# Mutating a nanobody against a bacterial relaxase domain

The target is a bacterial relaxase/mobilisation nuclease domain-containing protein.

Target sequence: MDKDYDILKVIWHADGGDEYSTNATKYPSNEDCVGLRGYGVDADDPATAKMQFDSLSKYHGNEGKNEFIQFMISPLKETAPDAETAMEIADQVLDPLKDEYLILIGAHKKEHQKSDYHTHGYVGTTNLETGKMLHPTNKLNYAMAQRMADTIQKPVELVIERKNKSPEPDSSQNGGNNTEKKKDFTRIFYPHKNTND

Starting nanobody, numbered sequentially along the chain: QVKLQQSGGGLVQPGGSLRLSCAASESIAGVPLIGWYRQAPGNQRELVATIIRSGAVLYADSVKGRFTISRDNAKNTVYLQMNNLEPGDTAVYYCNLATGQRQPGGDNYWGQGTQVTVSS

The predicted pose of the binder on its target:
Amino acid sequence: MDKDYDILKVIWHADGGDEYSTNATKYPSNEDCVGLRGYGVDADDPATAKMQFDSLSKYHGNEGKNEFIQFMISPLKETAPDAETAMEIADQVLDPLKDEYLILIGAHKKEHQKSDYHTHGYVGTTNLETGKMLHPTNKLNYAMAQRMADTIQKPVELVIERKNKSPEPDSSQNGGNNTEKKKDFTRIFYPHKNTND
Amino acid sequence: QVKLQQSGGGLVQPGGSLRLSCAASESIAGVPLIGWYRQAPGNQRELVATIIRSGAVLYADSVKGRFTISRDNAKNTVYLQMNNLEPGDTAVYYCNLATGQRQPGGDNYWGQGTQVTVSS
């Protein structure tokens, strides 16, 4: 039986500010990057993207708080054999948030991994309409993992991490060992049957 | 695929006023974030003003009280009214639509730029 899963990792930082938003807007386009998409932000210019995220946070008094949630998606090689497929999975998983939040997605290529391509989706937590902050609640995280499972029609392992600093994704070799992540919260989500309703 | 056409700008004396316009080829009513940015020679681009879908606005501290961003959804046009201009306002001004639409190839659209020169 297949003991490896397509992974959704939720990474949340308790710290914000200028350095944090700078790192969050630069990391998706680093040297490993093979694809970028922006929703409400300029994916091709990190300095502009930073200004776009920062202006919204400042409007609503959220500057310096938990300004981003990172959704890292690590599909198995057979699920996403190329960068476009990995980006499309991330794009579809994040779709419910696009009308309400600013989003920057980077697709990265990793060698020597069960997953050839990871995506790092940074969601600015300030709501475009209400200014209220998005929180990485179980309700949100479970809904995102279920959406990924339904999107790819395969089981998905949800992994939840919380970081105190730096919005950089947990990309340090983490694609290697799911057993080590059992100390984090994990849960498997199974796809629903596809319907056109 | 949105095209932005900027107009306005030019040379003005300190204390003068200019109105910049940015006409979009498609509806702007649902665009999550619209902004004006400026870049002077040798400087990084900086934010001037933004307006979000709900109508809330933010201004850079250096222009607050002097500049007003607005939009006319019926004309698909964004404006920047610039009053009491100072030599430090000299720059190329760019409008930007940061859409929330799912589009291949990106979702940010920039105008071509409009020179504003404030000279005594």

None of these binders has been made or assayed, so every structure and binding effect is a prediction.

Design 1. L58R/D107E reduces predicted binding. In the starting nanobody, which is the first baseline, L58 of CDR2 rests against target S55 and Y59, and D107 of CDR3 lies against target G38. The mutant cannot be placed on the target with confidence, so its contacts are unknown. Putting a charge at a packing site or lengthening a side chain beside the target backbone could each be responsible.

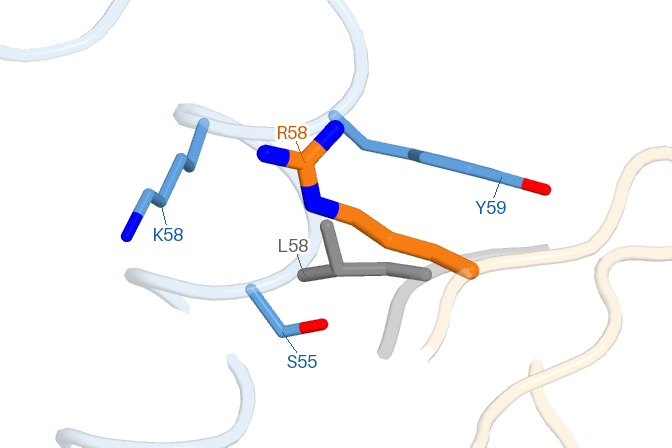
L58R is shown with target S55, K58 and Y59, with the old side chain in gray, the new one in orange and target residues in blue. Throughout, dashed lines are the polar contacts of just the one model drawn; only those that persist from model to model count as bonds in the text.

Design 2. Q101R is predicted to be neutral and is not kept. The CDR3 glutamine has no stable partner, and the arginine only grazes target Y39 and D99. A positive charge near an aspartate apparently offers little when the two do not form a salt bridge.

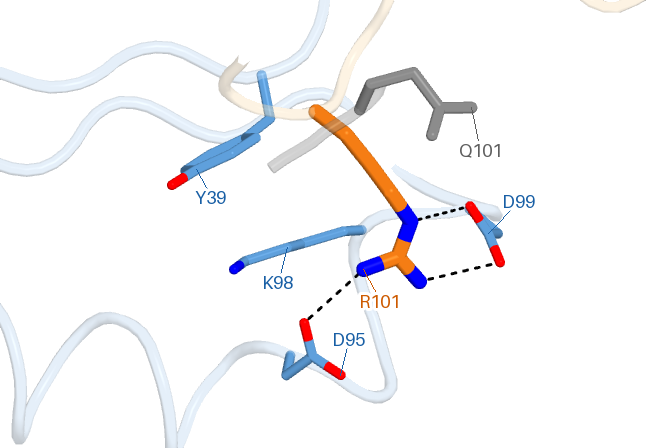
Q101R is shown with target Y39, D95, K98 and D99.

Design 3. With D107S, predicted binding is unchanged. Where the aspartate simply lies against target G38, the serine hydrogen bonds to that residue's backbone and touches target Y39. Nearby, binder R102 gains salt bridges to target D95 and D99 and moves away from the like charge of R37, but loses its bridge to E88 and its packing against D91. These changes may roughly cancel, and the baseline stays.

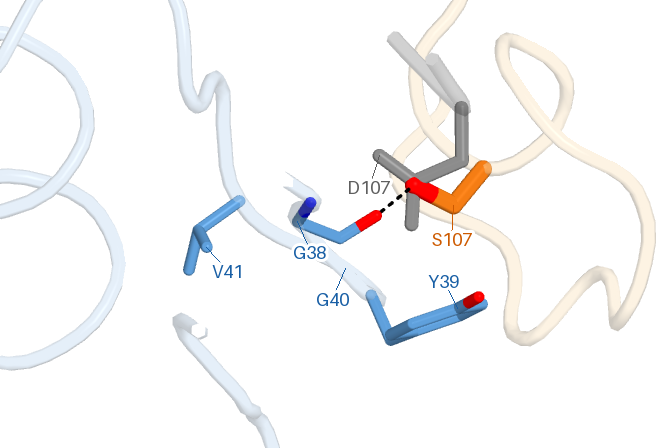
D107S is shown beside target G38, Y39, G40 and V41.

Design 4. I52V/R53Y/A98L/G100L is less likely to bind, by the model. In CDR2, residue 52 trades target L56 for Y59, and the tyrosine at 53 merely leans on target E129, where arginine supplies a salt bridge along with a hydrogen bond to the target D99 backbone. In CDR3, L98 keeps the contact with target G40 and L100 reaches target D99, while binder R102 loses its bridges to target E88 and D91. Exchanging charge pairs for packing on an acidic surface is a plausible cost, though no single mutation can be blamed.

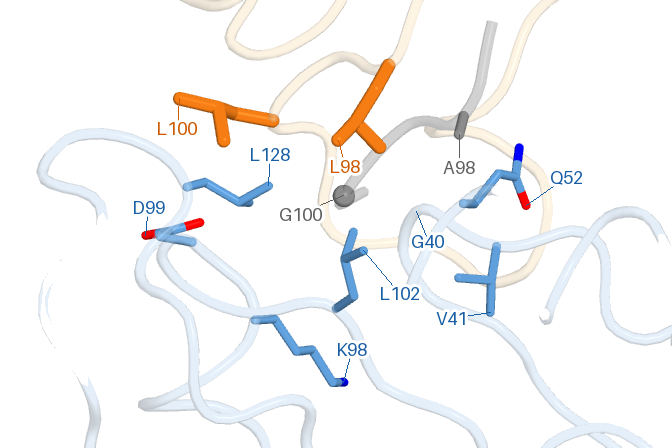
A98L and G100L are shown with target residues including G40, Q52 and D99.

Design 5. N96T is predicted to be deleterious. The asparagine, at the base of CDR3, hydrogen bonds to target Q52, and the threonine variant has no reliable bound arrangement. Threonine is also polar, but it is shorter and branches close to the backbone, so it probably cannot reproduce the amide's reach and geometry. Here the effect belongs to one mutation.

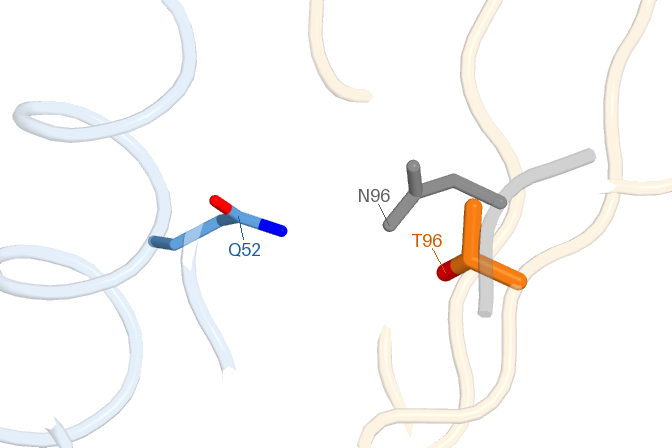
N96T is shown with target Q52.

Design 6. R53G leaves predicted binding about where it was. Glycine gives up both the salt bridge to target E129 and the hydrogen bond to the target D99 backbone, and binder R102 again loses its bridges to target E88 and D91. The contacts do not explain why so much loss is tolerated. The result does weaken the charge-pair explanation for design 4, since the same bridges disappear in both. The baseline keeps R53.

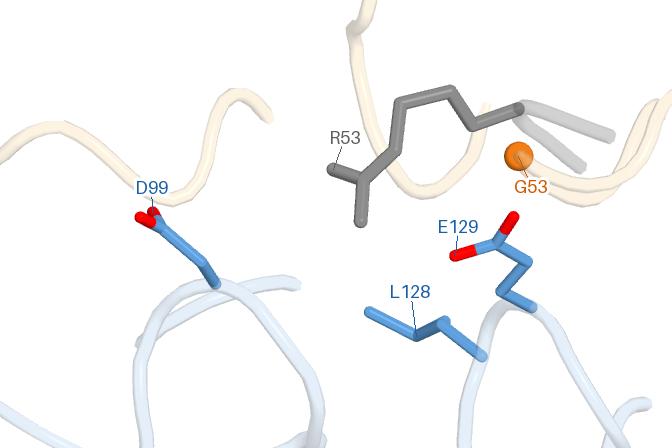
R53G is shown with target D99, L128 and E129.

Design 7. Predicted binding is weaker with R102I/N108I. Isoleucine at 102 touches target Y39 and K98 but cannot pair with E88 or D91. At 108, also in CDR3, asparagine hydrogen bonds to target Q52 and the V41 backbone, whereas isoleucine only packs against V41 and D42. Binder W110 also loses its hydrogen bond to target D42. Because design 6 tolerates losing the R102 bridges, the polar network around N108 is the likelier source of the damage, although this pair does not isolate it.

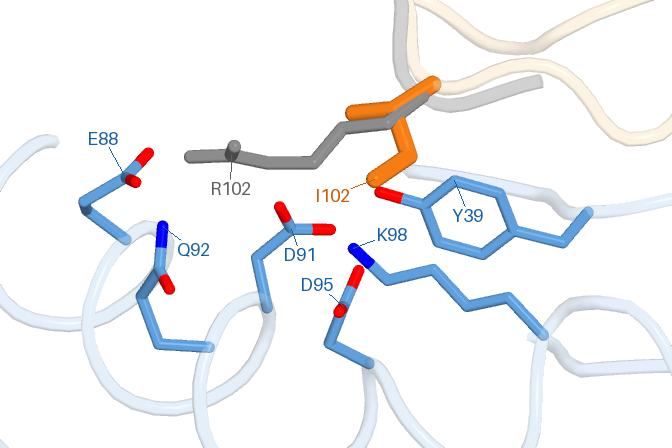
R102I is shown with target residues including Y39, E88, D91 and K98.

Design 8. L33I/A98G is about as likely to bind as the baseline, by the model, and is not carried forward. In CDR1, isoleucine at 33 preserves leucine's contact with target Q52. Removing the methyl group at 98 leaves only glancing contact with target G40 and Q52. Both sites seem to accept modest changes in shape.

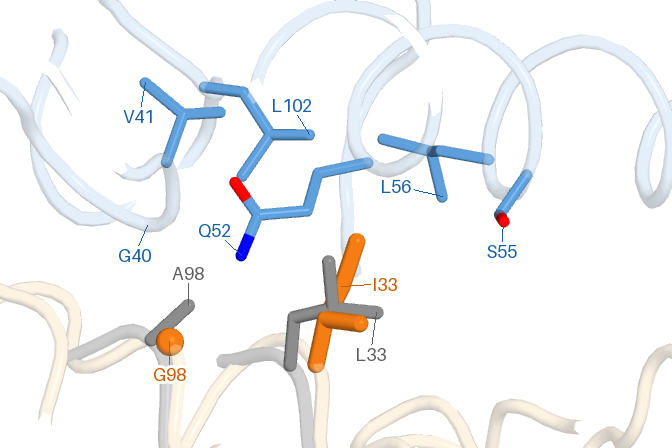
L33I and A98G are shown with target residues including G40, V41 and Q52.

Design 9. P32L/Q101R makes predicted binding much stronger and becomes the baseline. Proline at CDR1 position 32 touches target L128, while leucine spans both L128 and G40. The neighboring binder L33 gains a contact with target L102, and binder R102 stops packing against target D91. R101 has no steady partner and was neutral alone in design 2, which points to P32L, although the two could cooperate. Leucine probably fills this nonpolar patch better, and removing proline may also let the loop settle differently.

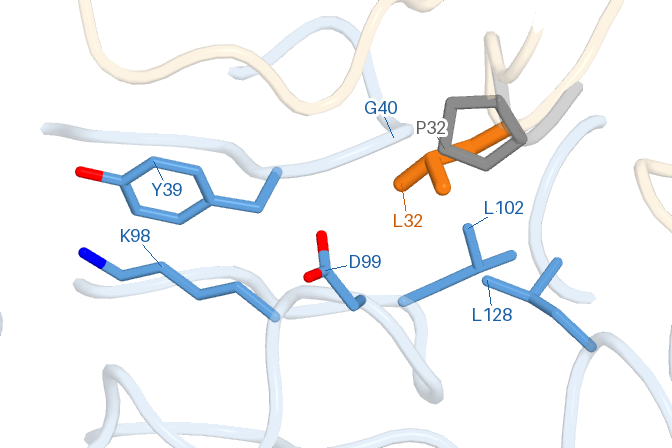
P32L is shown with target residues including G40, L102 and L128.

Design 10. L32Y/S54K/V57Y/N108R is predicted to be strongly deleterious. No trustworthy pose emerges, so only the old contacts offer clues. Binder L32 fits against target G40 and L128, S54 touches target E129, V57 brushes target Y59, and N108 hydrogen bonds to target V41 and Q52. All four replacements are larger, so crowding is plausible, as is disruption of the N108 hydrogen bonds.

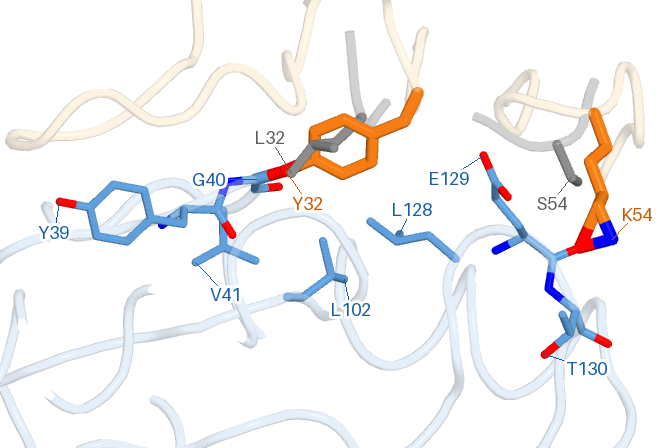
L32Y and S54K are shown with target residues including G40, L128 and E129.

Design 11. Predicted binding is reduced by L32V/S54I. Valine at 32 still meets target L128 but, like the original proline, misses G40. Isoleucine at 54 keeps the contact with target E129, setting a hydrocarbon beside an acidic residue. Binder Y37 gains target T48, while binder L58 and D107 lose target Y59 and Y39, respectively. Shorter reach at 32 and a poorer chemical match at 54 could both contribute.

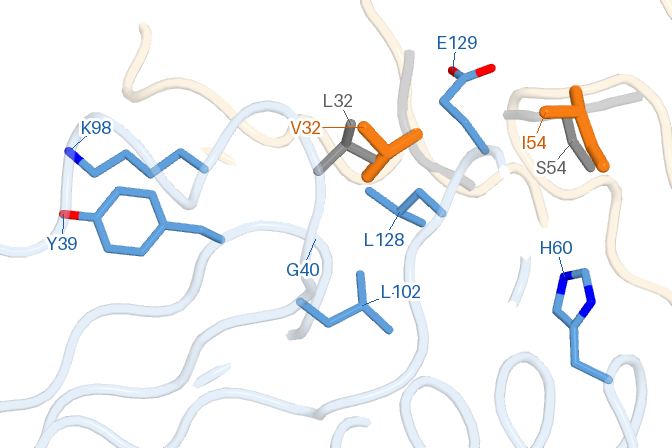
L32V and S54I are shown with target residues including G40, L128 and E129.

Design 12. The combination L32K/L33V/S54G/L58I is predicted to be neutral, so the baseline stands. Lysine at 32 covers target G40 and L128 as leucine does, and adds hydrogen bonds to the backbone of target K98 and Y101. Its long carbon chain may be standing in for leucine. Binder V33 contacts target G40 in place of Q52 and L102, G54 nearly lets go of target E129, and I58 keeps target S55 and Y59. Binder N108 loses its hydrogen bond to target Q52, but R53 gains a salt bridge to target D99, so gains may be masking losses.

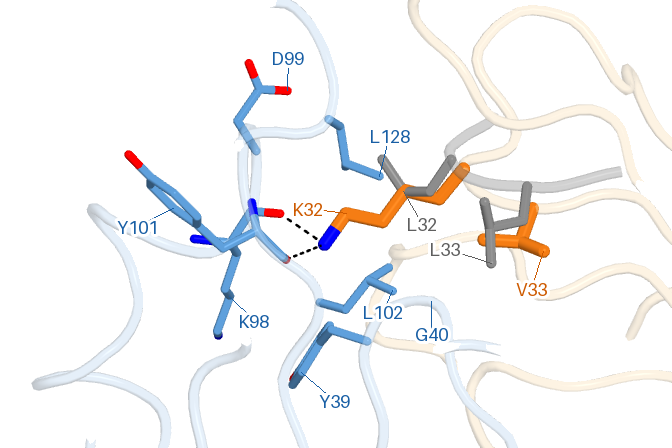
L32K and L33V are shown with target residues including G40, K98, Y101 and L128.

Design 13. Q103G improves predicted binding and joins the baseline. Neither glutamine nor glycine makes a lasting target contact at this CDR3 position, so the effect appears indirect. Binder L32 gains target L102 and D107 gains target G38, while L58 loses target Y59. Glycine allows backbone angles that other residues disfavor, which may help the loop seat itself.

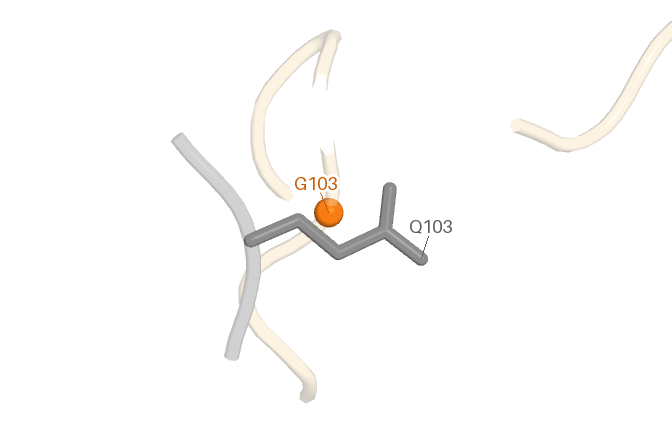
Q103G is shown with no target residue near enough to be drawn.

Design 14. S54F/L58N/A98L/D107I is far less likely to bind, by the model. In the baseline, D107 lies along target G38 and Y39 and hydrogen bonds to the G40 backbone, which an isoleucine side chain cannot do. The other mutations add bulk beside target E129 and G40 and replace the leucine against target S55 with a polar residue. The mutant's placement is too uncertain to separate these effects, though A98L also appears in the weaker design 4.

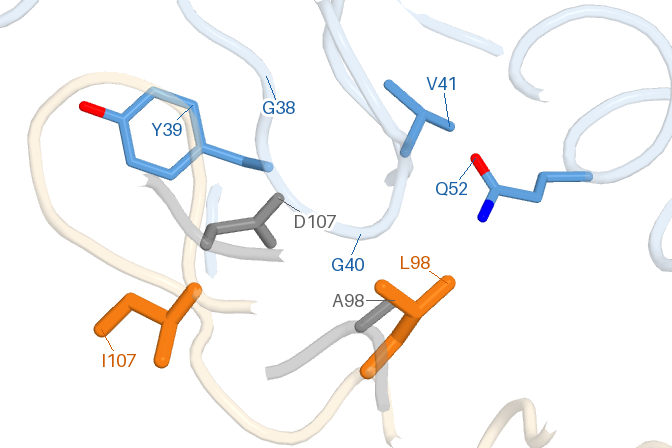
D107I and A98L are shown with target G38, Y39, G40, V41 and Q52.

Design 15. R102T/D107S gives weaker predicted binding. Threonine at 102 retains contact with target R37 and Y39 and removes a positive charge from beside R37. Serine at 107 hydrogen bonds to the backbone of target G38 instead of G40 and loses the aspartate's packing. Binder T99 gains a backbone hydrogen bond with target G40, while L32 loses target L102. The neutrality of D107S in design 3 casts suspicion on R102T, but the baseline has changed since then, so either could matter.

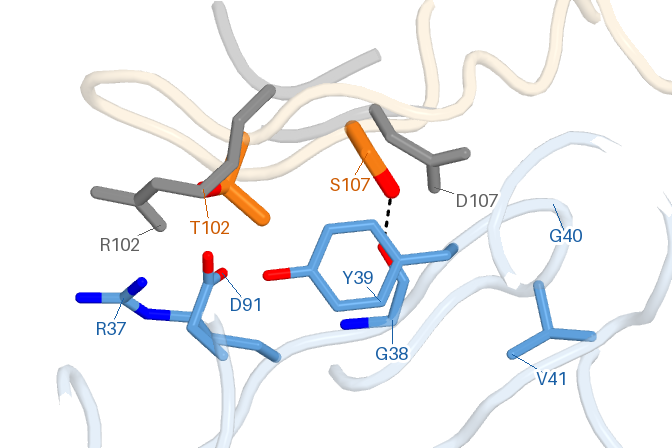
D107S and R102T are shown with target residues including R37, G38, Y39 and G40.

Design 16. I52T/A56K/P104Q/G106N is predicted to be beneficial, and all four mutations enter the baseline. In CDR3, where G106 has no steady contact, asparagine hydrogen bonds to target D42, D44 and the A43 backbone; Q104, like the proline, has no regular partner. In CDR2, residue 52 leaves target L56 and Y59 to hydrogen bond with E129, and residue 56 moves from target Y59 to E129. The whole nanobody shifts, bringing framework L47 onto target S55 and Y59. Binder L32 trades target G40 and L102 for D99, and L33 leaves target Q52. Hydrogen bond donors suit these acidic loops, so N106 and T52 are plausible contributors, but neither is tested alone.

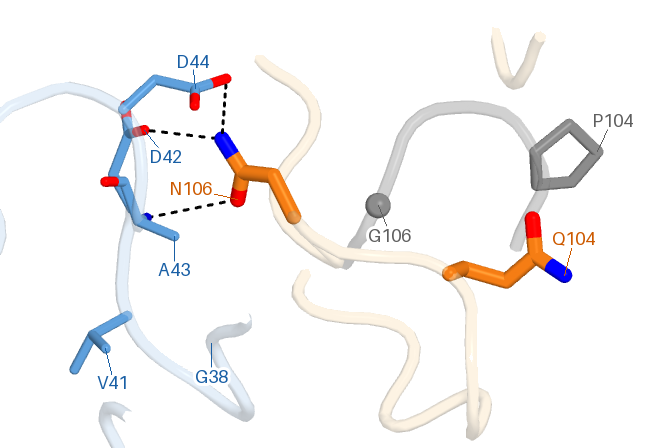
G106N and P104Q are shown with target G38, V41, D42, A43 and D44.

Design 17. Predicted binding is unchanged by T52H/R102K, which is not kept. Histidine at 52 replaces the hydrogen bond to target E129 with one to the D99 backbone, while touching L128 and E129. Lysine at 102 keeps the salt bridge to target D95 and loses the one to D99, but also avoids the like charge of target K98. Binder L32 loses target L128, and the S54 hydrogen bond to target E129 becomes simple packing. Preserving a donor at 52 and a positive charge at 102 may be enough to hold the balance.

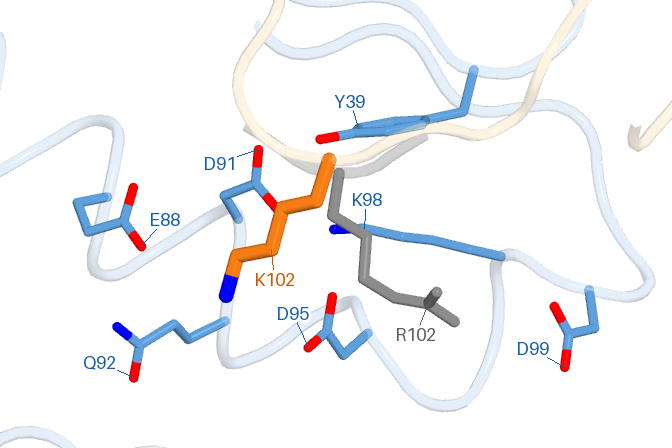
R102K is shown with target residues including D95, K98 and D99.

The best design overall is design 16, whose predicted binding is much stronger than that of the starting nanobody and whose interface is modelled with confidence. It carries P32L/I52T/A56K/Q101R/Q103G/P104Q/G106N.

Final sequence: QVKLQQSGGGLVQPGGSLRLSCAASESIAGVLLIGWYRQAPGNQRELVATITRSGKVLYADSVKGRFTISRDNAKNTVYLQMNNLEPGDTAVYYCNLATGRRGQGNDNYWGQGTQVTVSS

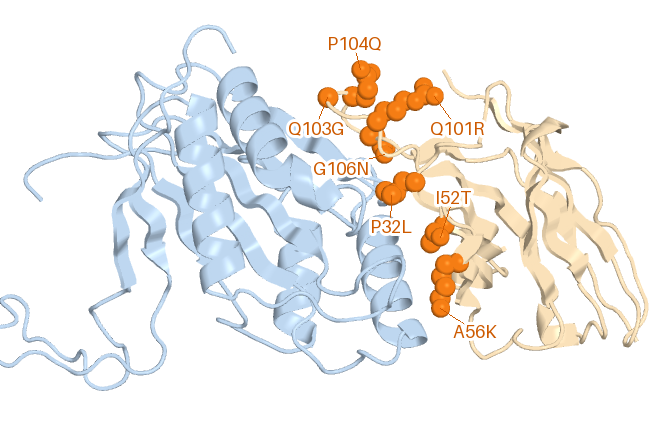
The final complex is shown with the target in pale blue, the binder in pale orange and side chains that differ from the start as orange spheres.

Against this target, the predictions favor a polar CDR3 that hydrogen bonds along target residues G38 to D44 and to Q52. Binder N106 and N108 supply amides, D107 engages the target G40 backbone, and framework W110 bonds to target D42. They also favor asparagine over threonine at binder position 96 and glycine over glutamine at 103, whose backbone bonds to target Y39 in the final complex. Small residues fit at 98, and arginine or lysine at 102 can pair with target D95.

Outside CDR3, the predictions favor a side chain with aliphatic reach at binder position 32, near target L128, with leucine the best supported choice. Hydrogen bond donors at 52 and 54 suit the area around target E129, while binder Y37, L47 and L58 provide packing against the target helix running from M51 to H60.

The changes to avoid, most of them seen only in combinations, are valine or tyrosine at 32, large side chains at 54 or 98, polar or charged replacements at 58, uncharged residues at 102, and loss of the asparagines at 96 and 108. A salt bridge is not in itself evidence that a residue matters, since R53 can be removed from the starting nanobody with little change in predicted binding.